# Antibody replacements at the surface of a cupin domain

The target was a cupin type-2 domain-containing protein from Pseudomonadota, a member of a family known for its β-barrel fold. The site comprised several β-strands and the loops beside them, and the binder was an antibody Fv.

Target sequence: MLKFYPRAFPDPGVTRQVLSERPELMVVSFSFEEGAEGKLHDHPHIQSTYVKAGRFRFQVADETFDVGPGDSFVIPSGARHGCVCLEQGELIDTFTPRRDDFLQGA

Starting Fv: VH: EVQLVESGGGLVQPGGSLRLSCAASGYTFNNYAIHWVRQAPGKGLEWVGMIVPRDGATRFNPNFKDRFTISADTSKNTAYLQMNSLRAEDTAVYYCATRGGLPLTFAYWGQGTLVTVSS VL: DIQMTQSPSSLSASVGDRVTITCKSSQSLYSEFLDINYLAWYQQKPGKAPKLLIYWASKLQSGVPSRFSGSGSGTDFTLTISSLQPEDFATYYCQQYYDELATFGQGTKVEIK

Predicted structure:
């Protein structure tokens, strides 16, 4: 029943791994080295981000804020967002609908 | 003090194989990718590839596809570069390096180990 | 792939001279979010590993003498040595770390005379 997905490297010092998915919902792990940037982007998917470990500085639309373990927030559809890892850590992102682009091959 | 020490270089015939080691100390090995960079005699620096030690994930310079593999042994804080089907153009000094924290670039380098591929 | 081009390929200079080396990338290395450029400079002496001098295009690595400086943004970058010292005769490399492939320039050899 458990499916194991391959790792991808979307940015330097960032490792992505899909954890679970179905068409309506996807859970993804992003592991960051200290100082690594998740570069600014946007997508139509609604994203809930949970900080599993570390500390991060996020920009969501025009707002910048710092988050640490246990913090969570929602990024609305189409909002530009990015982050930088302040202390080595991991984000657990949930998307609705599923990010089909994360299921393409390497 | 962060230290990276390469070993395993030497003379090898074309078509042969060689495994290089990069022993790391002075930081948490699992937290940072280990990179391999090579330099042919009289030439510039060329990135070979990297490994994320905590999960074994790797990425390679496309120019080295299928002949080289990278592995790590987290119990020994050591990364390895396995080179197969060696050619004369693979003659180089092989360095390991790490992208530690900020500024997320190669702040720490080993001394290098020479690989010579010659008949 | 991001390509890195340095110039000149070599130069000769005297102790005390100001030396300028340029590096161009085939695409922008600029981060809007962080307001930094993913460009580094290394010094390498014969038989030695490269040594990081400058990161983020302009930030001096700890322990590097202040006569070294970096400037530029986007695609055009410059390393300057304000007053060349005998220990500065070496080869210098720029390197992009904007993407995961890490690409170095061809190098610039700085020689005495």
């Amino acid at each position: 029943m458990l499916k194991f997905y391959p790792r991808a490297f979307p940015d330097p010092g960032v490792t992505r791994q899909v954890l679970s998915e179905r068409p309506e919902l996807m859970v993804v792990s992003f592991s960051f080295e200290e100082g690594a940037e998740g570069k600014l982007h946007d997508h139509p998917h609604i994203q809930s981000t949970y900080v599993k470990a570390g500390r991060f500085r996020f920009q969501v639309a025009d707002e910048t804020f710092d988050v640490g373990p246990g913090d969570s927030f929602v990024i609305p559809s189409g909002a530009r967002h990015g982050c930088v890892c302040l202390e080595q850590g991991e984000l657990i992102d949930t998307f609705t609908p599923r990010r089909d682009d994360f299921l393409q091959g390497a | 003090e962060v230290q990276l020490v390469e070993s395993g270089g030497g003379l090898v015939q074309p078509g042969g194989s060689l495994r290089l080691s990069c022993a790391a100390s002075g930081y948490t090995f699992n937290n940072y990718a280990i990179h391999w960079v090579r330099q042919a005699p009289g030439k510039g620096l060329e990135w070979v590839g990297m490994i994320v030690p905590r999960d074994g994930a790797t990425r390679f310079n496309p120019n080295f596809k299928d002949r080289f593999t990278i592995s790590a042994d987290t119990s020994k804080n050591t990364a390895y570069l396995q080179m197969n089907s060696l050619r004369a153009e693979d003659t180089a000094v092989y360095y390991c390096a790490t992208r530690g924290g900020l500024p997320l670039t190669f702040a720490y380098w080993g001394q290098g180990t020479l690989v010579t591929v010659s008949s | 792939d991001i390509q890195m081009t340095q110039s000149p390929s070599s130069l000769s200079a005297s102790v005390g001279d100001r030396v300028t080396i340029t590096c161009k990338s085939s695409q922008s290395l600029y981060s809007e979010f962080l307001d930094i450029n993913y460009l580094a400079w290394y010094q390498q002496k014969p038989g030695k590993a490269p040594k990081l001098l400058i990161y983020w295009a302009s930030k001096l690595q700890s322990g590097v003498p202040s006569r070294f400086s970096g400037s530029g943004s986007g695609t055009d970058f410059t390393l300057t040595i304000s007053s060349l010292q005998p220990e500065d005769f070496a080869t210098y490399y720029c390197q992009q770390y904007y993407d995961e492939l890490a690409t170095f320039g061809q190098g610039t050899k700085v020689e005495i005379k």

Structures and outcomes alike came from computation, with interfaces scored in models and nothing measured in the laboratory. Antibody residues are labelled heavy or light and numbered sequentially along each chain, not by an antibody scheme. Each design was built on and compared with the parent sequence, meaning the best one so far.

## CDR-H2 and the light chain loops

The first design combined heavy Asp55Glu with light Tyr38Ile. The aspartate had formed a salt bridge with target Arg7, while the tyrosine had hydrogen-bonded to target Glu37 and rested against Lys39. Computed binding went down sharply, and the antibody could not be placed reliably. Either a longer acid or the missing phenol could have been responsible.

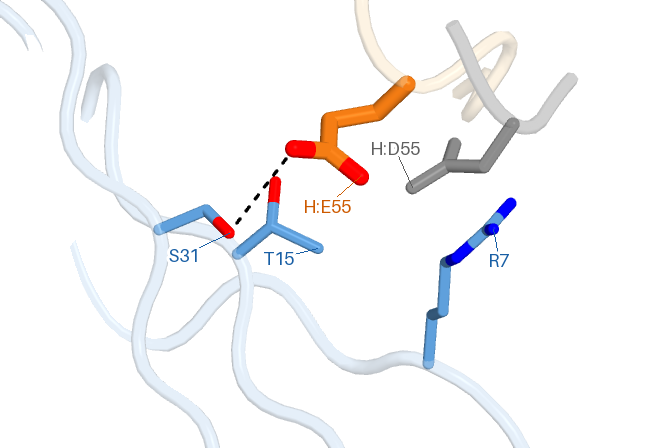
Heavy Asp55Glu near target Arg7, with the old side chain in gray, the new one in orange and target residues in blue. These views use one predicted model apiece and draw its polar contacts as dashes; the text follows the consensus of the predictions, so the two can differ.

Heavy Met50Leu and Gly56Lys came next, both in CDR-H2. The methionine had lain against target Phe9, and the glycine had no consistent partner. The pair was predicted to be helpful and entered the parent sequence. Leucine kept the Phe9 contact, while lysine found no lasting one. A branched, less flexible side chain may have suited the ring, but neither replacement could be credited alone.

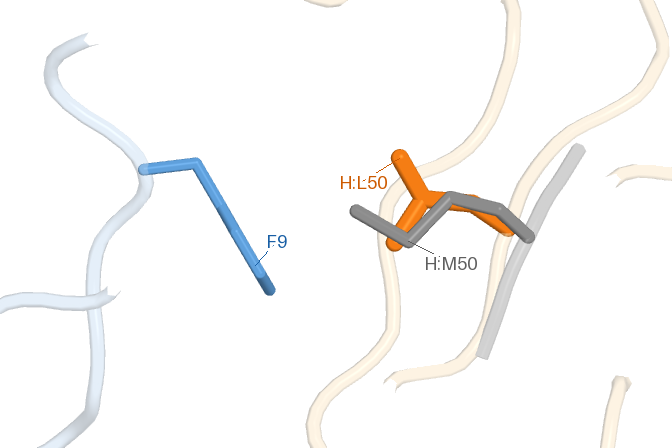
Heavy Met50Leu beside target Phe9.

Heavy Asp55Gln removed the charge facing target Arg7, and light Leu34Phe enlarged a CDR-L1 residue that had touched target Glu37 and Val84. This design was far inferior by the score and gave no trustworthy complex. A lost salt bridge and crowding by the new ring were both plausible causes.

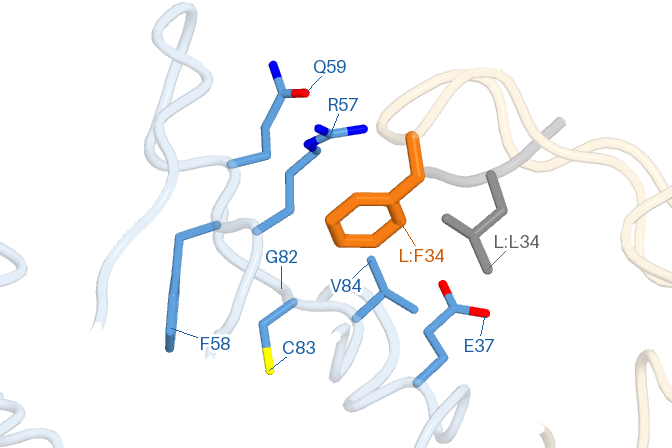
Light Leu34Phe with target Glu37, Cys83, Val84 and their neighbors.

Heavy Asn31His, at a CDR-H1 contact with target Gln88, was paired with light Tyr38Phe, at the contact with target Glu37 and Lys39. The combination was computed to be strongly unfavorable, and its binding mode was uncertain. Phenylalanine lacks the hydroxyl that could bond to Glu37, which suggested one explanation, although the histidine may also have contributed.

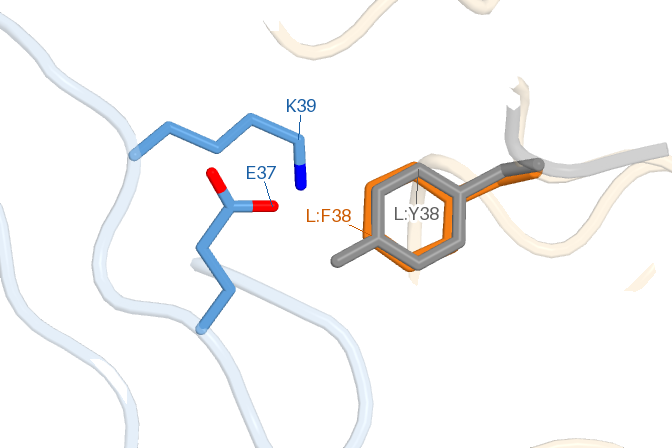
Light Tyr38Phe beside target Glu37 and Lys39.

Light Phe33Thr was made alone. This CDR-L1 ring had covered a broad target patch formed by Glu37, Leu40, Arg57, Gln59, Cys83 and Val84. The replacement was expected to reduce affinity greatly, and no dependable arrangement emerged. A small, polar threonine probably could not fill the space the ring had occupied.

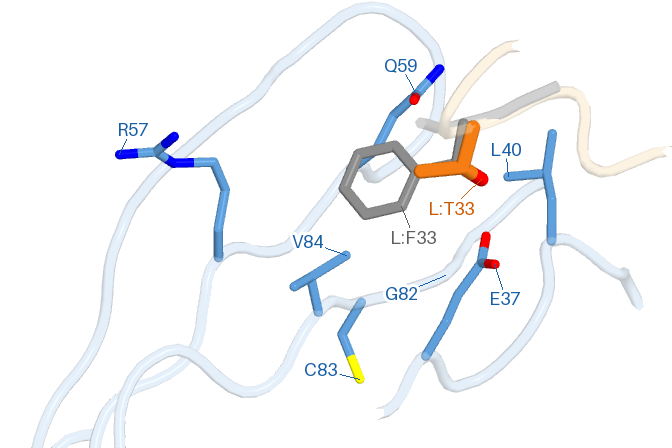
Light Phe33Thr among target Leu40, Arg57, Gln59, Cys83 and Val84.

Another design joined heavy Val52Ile to light Tyr98Gln. The valine had touched target Phe9, and the CDR-L3 tyrosine had lain along target Lys39, hydrogen-bonding to it through the backbone. Computed binding went down steeply, leaving the antibody's position in doubt. Extra bulk near Phe9 or loss of the ring beside Lys39 might have been the cause.

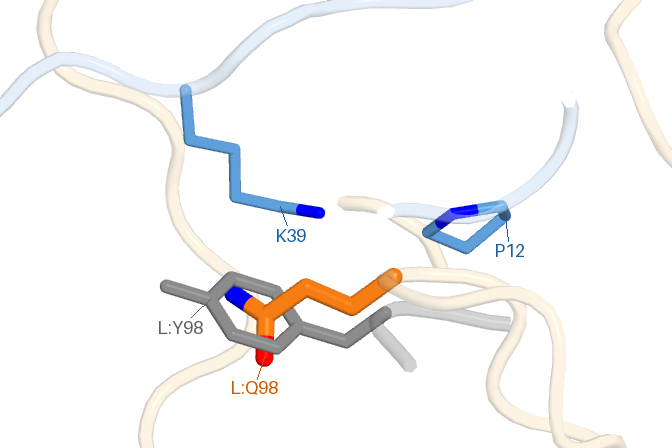
Light Tyr98Gln near target Pro12 and Lys39, with the variant overlaid on the earlier design's pose.

Heavy Ala57Thr altered a small CDR-H2 residue nestled against target Arg7 and Phe9, while light Tyr38Leu altered the partner of target Glu37 and Lys39. Together they were predicted to be harmful. Threonine retained both contacts, but leucine only grazed its neighbors and made no hydrogen bond. That loss may have outweighed new links from heavy Arg54 to target Gln88 and from heavy Arg99 to target Glu33.

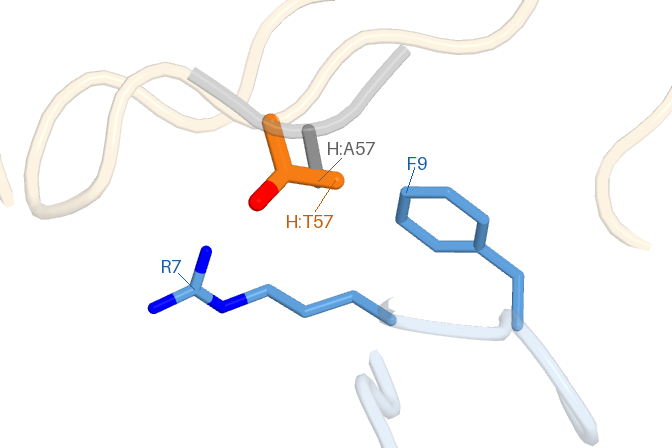
Heavy Ala57Thr beside target Arg7 and Phe9.

## The target loops around Phe9 and Glu33

Heavy Thr58Asn and light Tyr97Arg changed peripheral residues that had only brushed target Phe9 and Pro12, respectively. They were predicted to be harmless but brought no clear gain, so the parent sequence stayed. Both new side chains remained marginal. Elsewhere, heavy Arg99 gained bonds to target Glu33 and Glu34, perhaps offsetting contacts lost by heavy Tyr32 and Leu104.

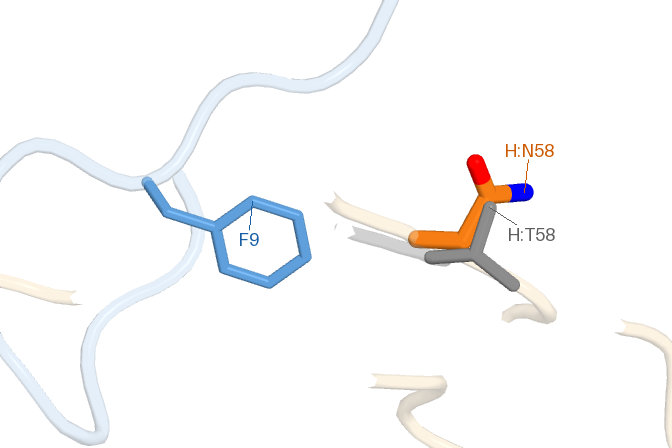
Heavy Thr58Asn near target Phe9.

Heavy Leu50Ile, facing target Phe9, was combined with heavy Leu104Asn, where CDR-H3 had met target Gly35 and Ala36. Computed binding was about level, and neither replacement was kept. Isoleucine still reached Phe9, whereas asparagine made only glancing contacts and heavy Leu102 left target Gly35. Close packing there appeared dispensable, unless the isoleucine compensated.

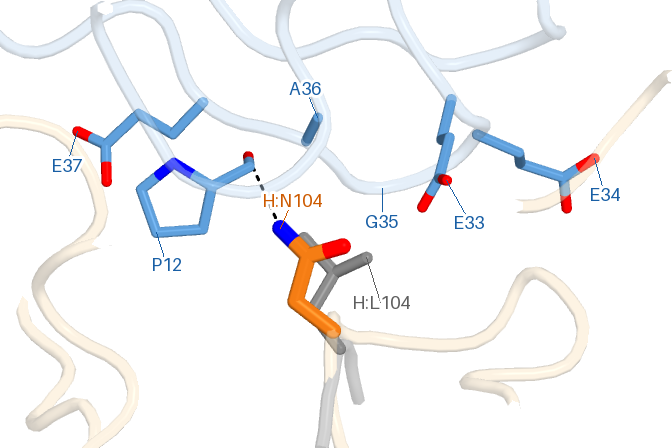
Heavy Leu104Asn near target Glu34, Gly35 and Ala36.

Heavy Ala57Trp and Leu102Tyr introduced aromatic rings where alanine had touched target Arg7 and Phe9 and leucine had touched target Gly35. The result was far inferior by the score. Tyrosine stayed on Gly35, but tryptophan now met target Ala8 and Phe9. Heavy Leu50 and Arg59 lost Phe9, heavy Ala33 lost its backbone bond to target Glu33, and heavy Arg54 approached the similarly charged target Arg7. The added bulk seemed to have shifted the heavy chain.

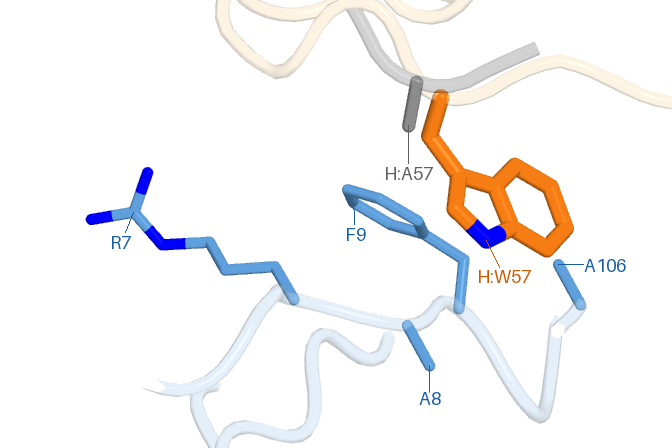
Heavy Ala57Trp with target Arg7, Ala8 and Phe9, the old binder overlaid on the new pose.

In CDR-H1, heavy Asn31Thr and Tyr32Asn replaced residues that had contacted target Gln88 and Glu33, respectively. Computed binding went up, and both were carried forward. Threonine remained against Gln88, while asparagine scarcely reached Glu33. Heavy Leu104 picked up target Pro12, and heavy Val52 left target Phe9. These contacts did not readily explain the gain.

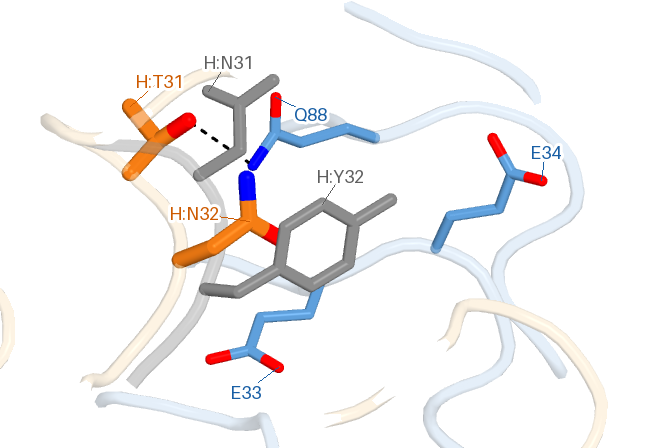
Heavy Asn31Thr and Tyr32Asn near target Glu33, Glu34 and Gln88.

Heavy Asn32Asp, at that faint contact with target Glu33, was then paired with light Phe33Ile, on the broad patch around target Leu40 and Val84. The design was predicted to be very harmful and yielded no reliable complex. Isoleucine probably could not substitute for the flat ring, and the new acid may also have repelled Glu33.

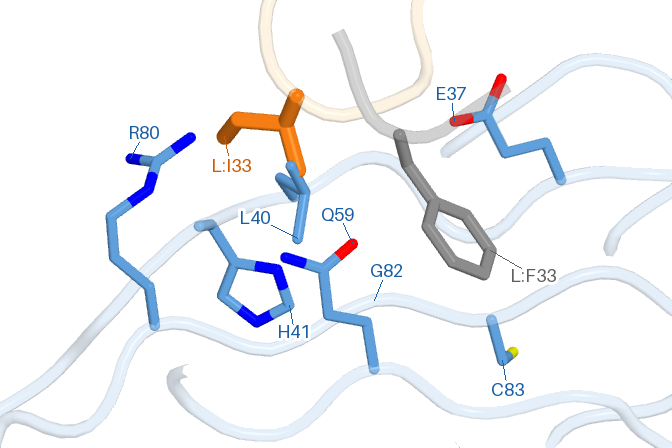
Light Phe33Ile near target Leu40, Gln59 and Cys83, with the variant overlaid on the earlier design's pose.

Heavy Arg59Leu was a single replacement in CDR-H2. The arginine had leaned on target Phe9 and hydrogen-bonded to its backbone. The change was expected to enhance affinity and became part of the parent sequence. Leucine gave up the hydrogen bond but kept the packing, suggesting that a compact nonpolar neighbor suited Phe9 better than a long, charged one.

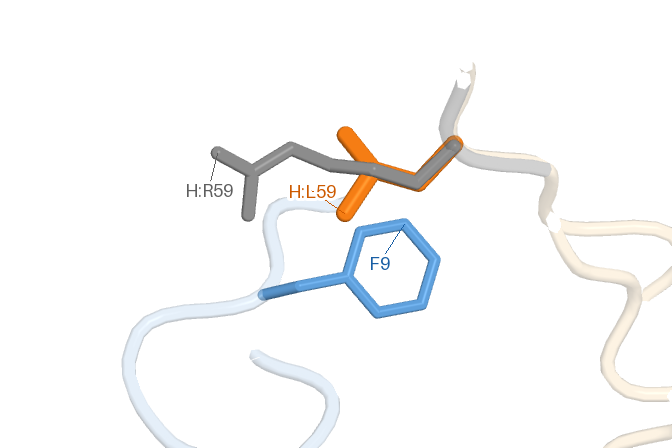
Heavy Arg59Leu beside target Phe9.

## CDR-H3 and the adjoining light chain surface

Heavy Arg99His and Leu104Phe changed CDR-H3, where arginine had formed a salt bridge with target Glu33 and leucine had covered target Gly35 and Ala36. The pair was computed to be unfavorable. Histidine hydrogen-bonded to Glu33, phenylalanine turned to target Pro12, and heavy Pro103 settled against target Gly13, Gly35 and Ala36. Trading a charge pair for a hydrogen bond was a possible cost.

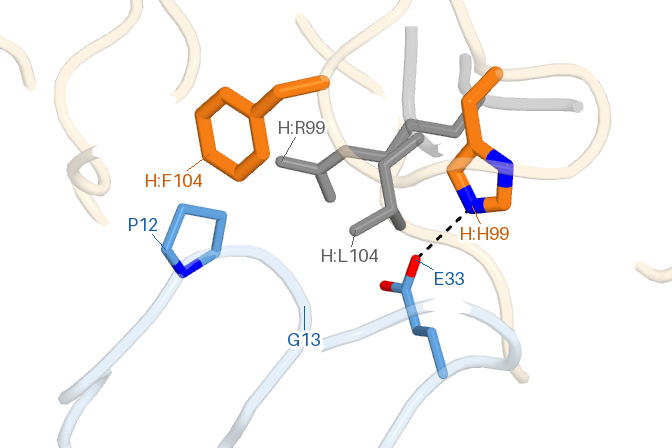
Heavy Leu104Phe and Arg99His with target Pro12, Gly13 and Glu33, the old binder overlaid on the new pose.

Heavy Gly101His accompanied light Tyr98Ile. The glycine had just reached target Glu34, and the tyrosine had engaged target Lys39 by packing and a backbone hydrogen bond. Computed binding went down. Both positions kept their contacts, but the surroundings rearranged. Heavy Arg99 and Pro103 gained contacts, while heavy Leu102, heavy Leu104 and light Tyr38 lost target Gly35, Ala36 and Lys39, respectively. The cost may therefore have been indirect.

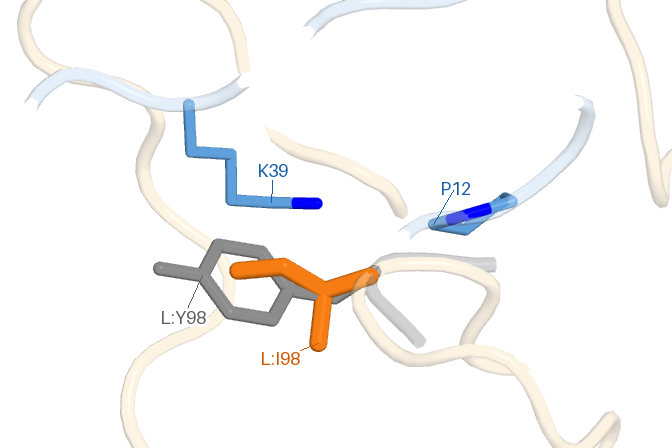
Light Tyr98Ile near target Pro12 and Lys39.

Heavy Leu104Phe was next made alone, again replacing the leucine on target Gly35 and Ala36. It was computed to be roughly neutral and was not retained. The ring again met target Pro12, while heavy Arg99 added contacts with target Glu34 and heavy Pro103 with target Gly13. This pointed to heavy Arg99His as the likely liability in the earlier pair.

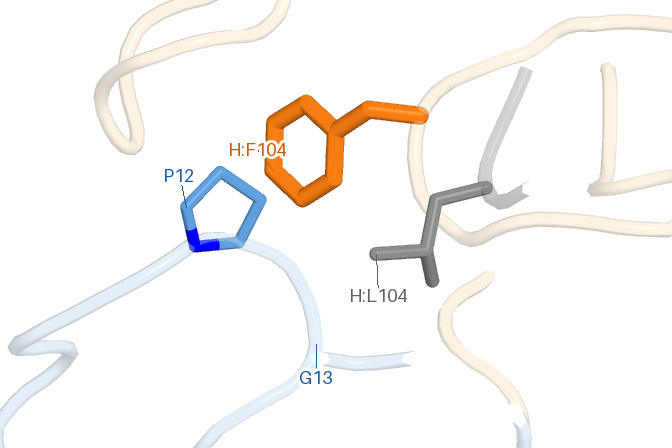
Heavy Leu104Phe with target Pro12 and Gly13, the old binder overlaid on the new pose.

Heavy Arg99Tyr, at the salt bridge to target Glu33, was combined with light Phe33Tyr, on the patch around target Leu40 and Val84. The design was inferior by the score. Heavy Tyr99 touched Glu33 without pairing charges. Light Tyr33 still covered the patch and hydrogen-bonded to the backbone of target Arg57. The missing salt bridge was the likelier cause, although a cost of burying the light chain hydroxyl could not be excluded.

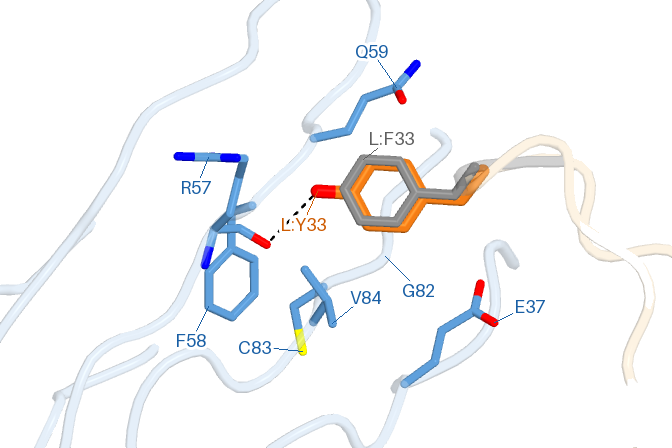
Light Phe33Tyr among target Glu37, Arg57, Gln59, Cys83 and Val84.

Light Leu34Phe was made by itself, where leucine had rested on target Glu37 and Val84. It was expected to reduce affinity. The ring kept Glu37 but exchanged Val84 for target Cys83, suggesting a poorer fit. The setback was smaller than when heavy Asp55Gln had accompanied it, hinting that the aspartate mattered too, though the parent sequences differed.

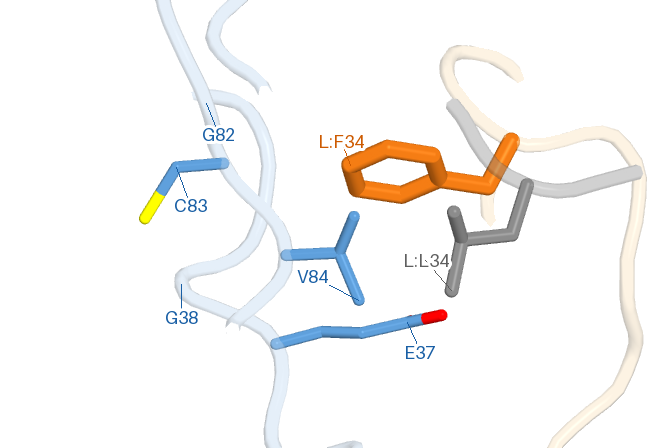
Light Leu34Phe near target Glu37, Cys83 and Val84.

## The whole interface

The best design carried heavy Asn31Thr, Tyr32Asn, Met50Leu, Gly56Lys and Arg59Leu, with an unchanged light chain. It was far superior to the start by the score, and its interface was modelled with confidence.

Its sequence: VH: EVQLVESGGGLVQPGGSLRLSCAASGYTFNTNAIHWVRQAPGKGLEWVGLIVPRDKATLFNPNFKDRFTISADTSKNTAYLQMNSLRAEDTAVYYCATRGGLPLTFAYWGQGTLVTVSS VL: DIQMTQSPSSLSASVGDRVTITCKSSQSLYSEFLDINYLAWYQQKPGKAPKLLIYWASKLQSGVPSRFSGSGSGTDFTLTISSLQPEDFATYYCQQYYDELATFGQGTKVEIK

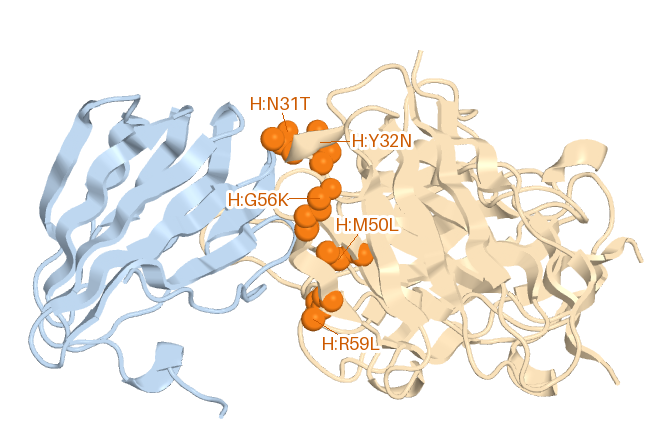
The whole final complex, with the target in pale blue, the binder in pale orange and side chains that differ from the start as orange spheres.

On the light chain, the predictions favored an aromatic ring at position 33, preferably phenylalanine, over target Leu40, Arg57, Gln59, Cys83 and Val84, with light Leu34 beside it. Light Ser31 and Tyr38 hydrogen-bonded to target Glu37, light Tyr38 and Tyr98 held target Lys39, and light Glu32 paired with target Arg80. Every design replacing either tyrosine was inferior, though each also carried another replacement.

On the heavy chain, they favored an aliphatic surround for target Phe9, with leucine or isoleucine at 50, a small alanine at 57 and leucine at 59. They also favored heavy Asp55 beside target Arg7 and a positive heavy Arg99 against target Glu33, which accepted a backbone hydrogen bond from heavy Ala33 as well. Heavy Thr31 met target Gln88, and heavy position 104 tolerated quite different side chains.

The changes to avoid, by these predictions, were a nonaromatic residue at light 33, a larger ring at light 34, and probably added bulk at heavy 57 or loss of charge at heavy 55 or 99.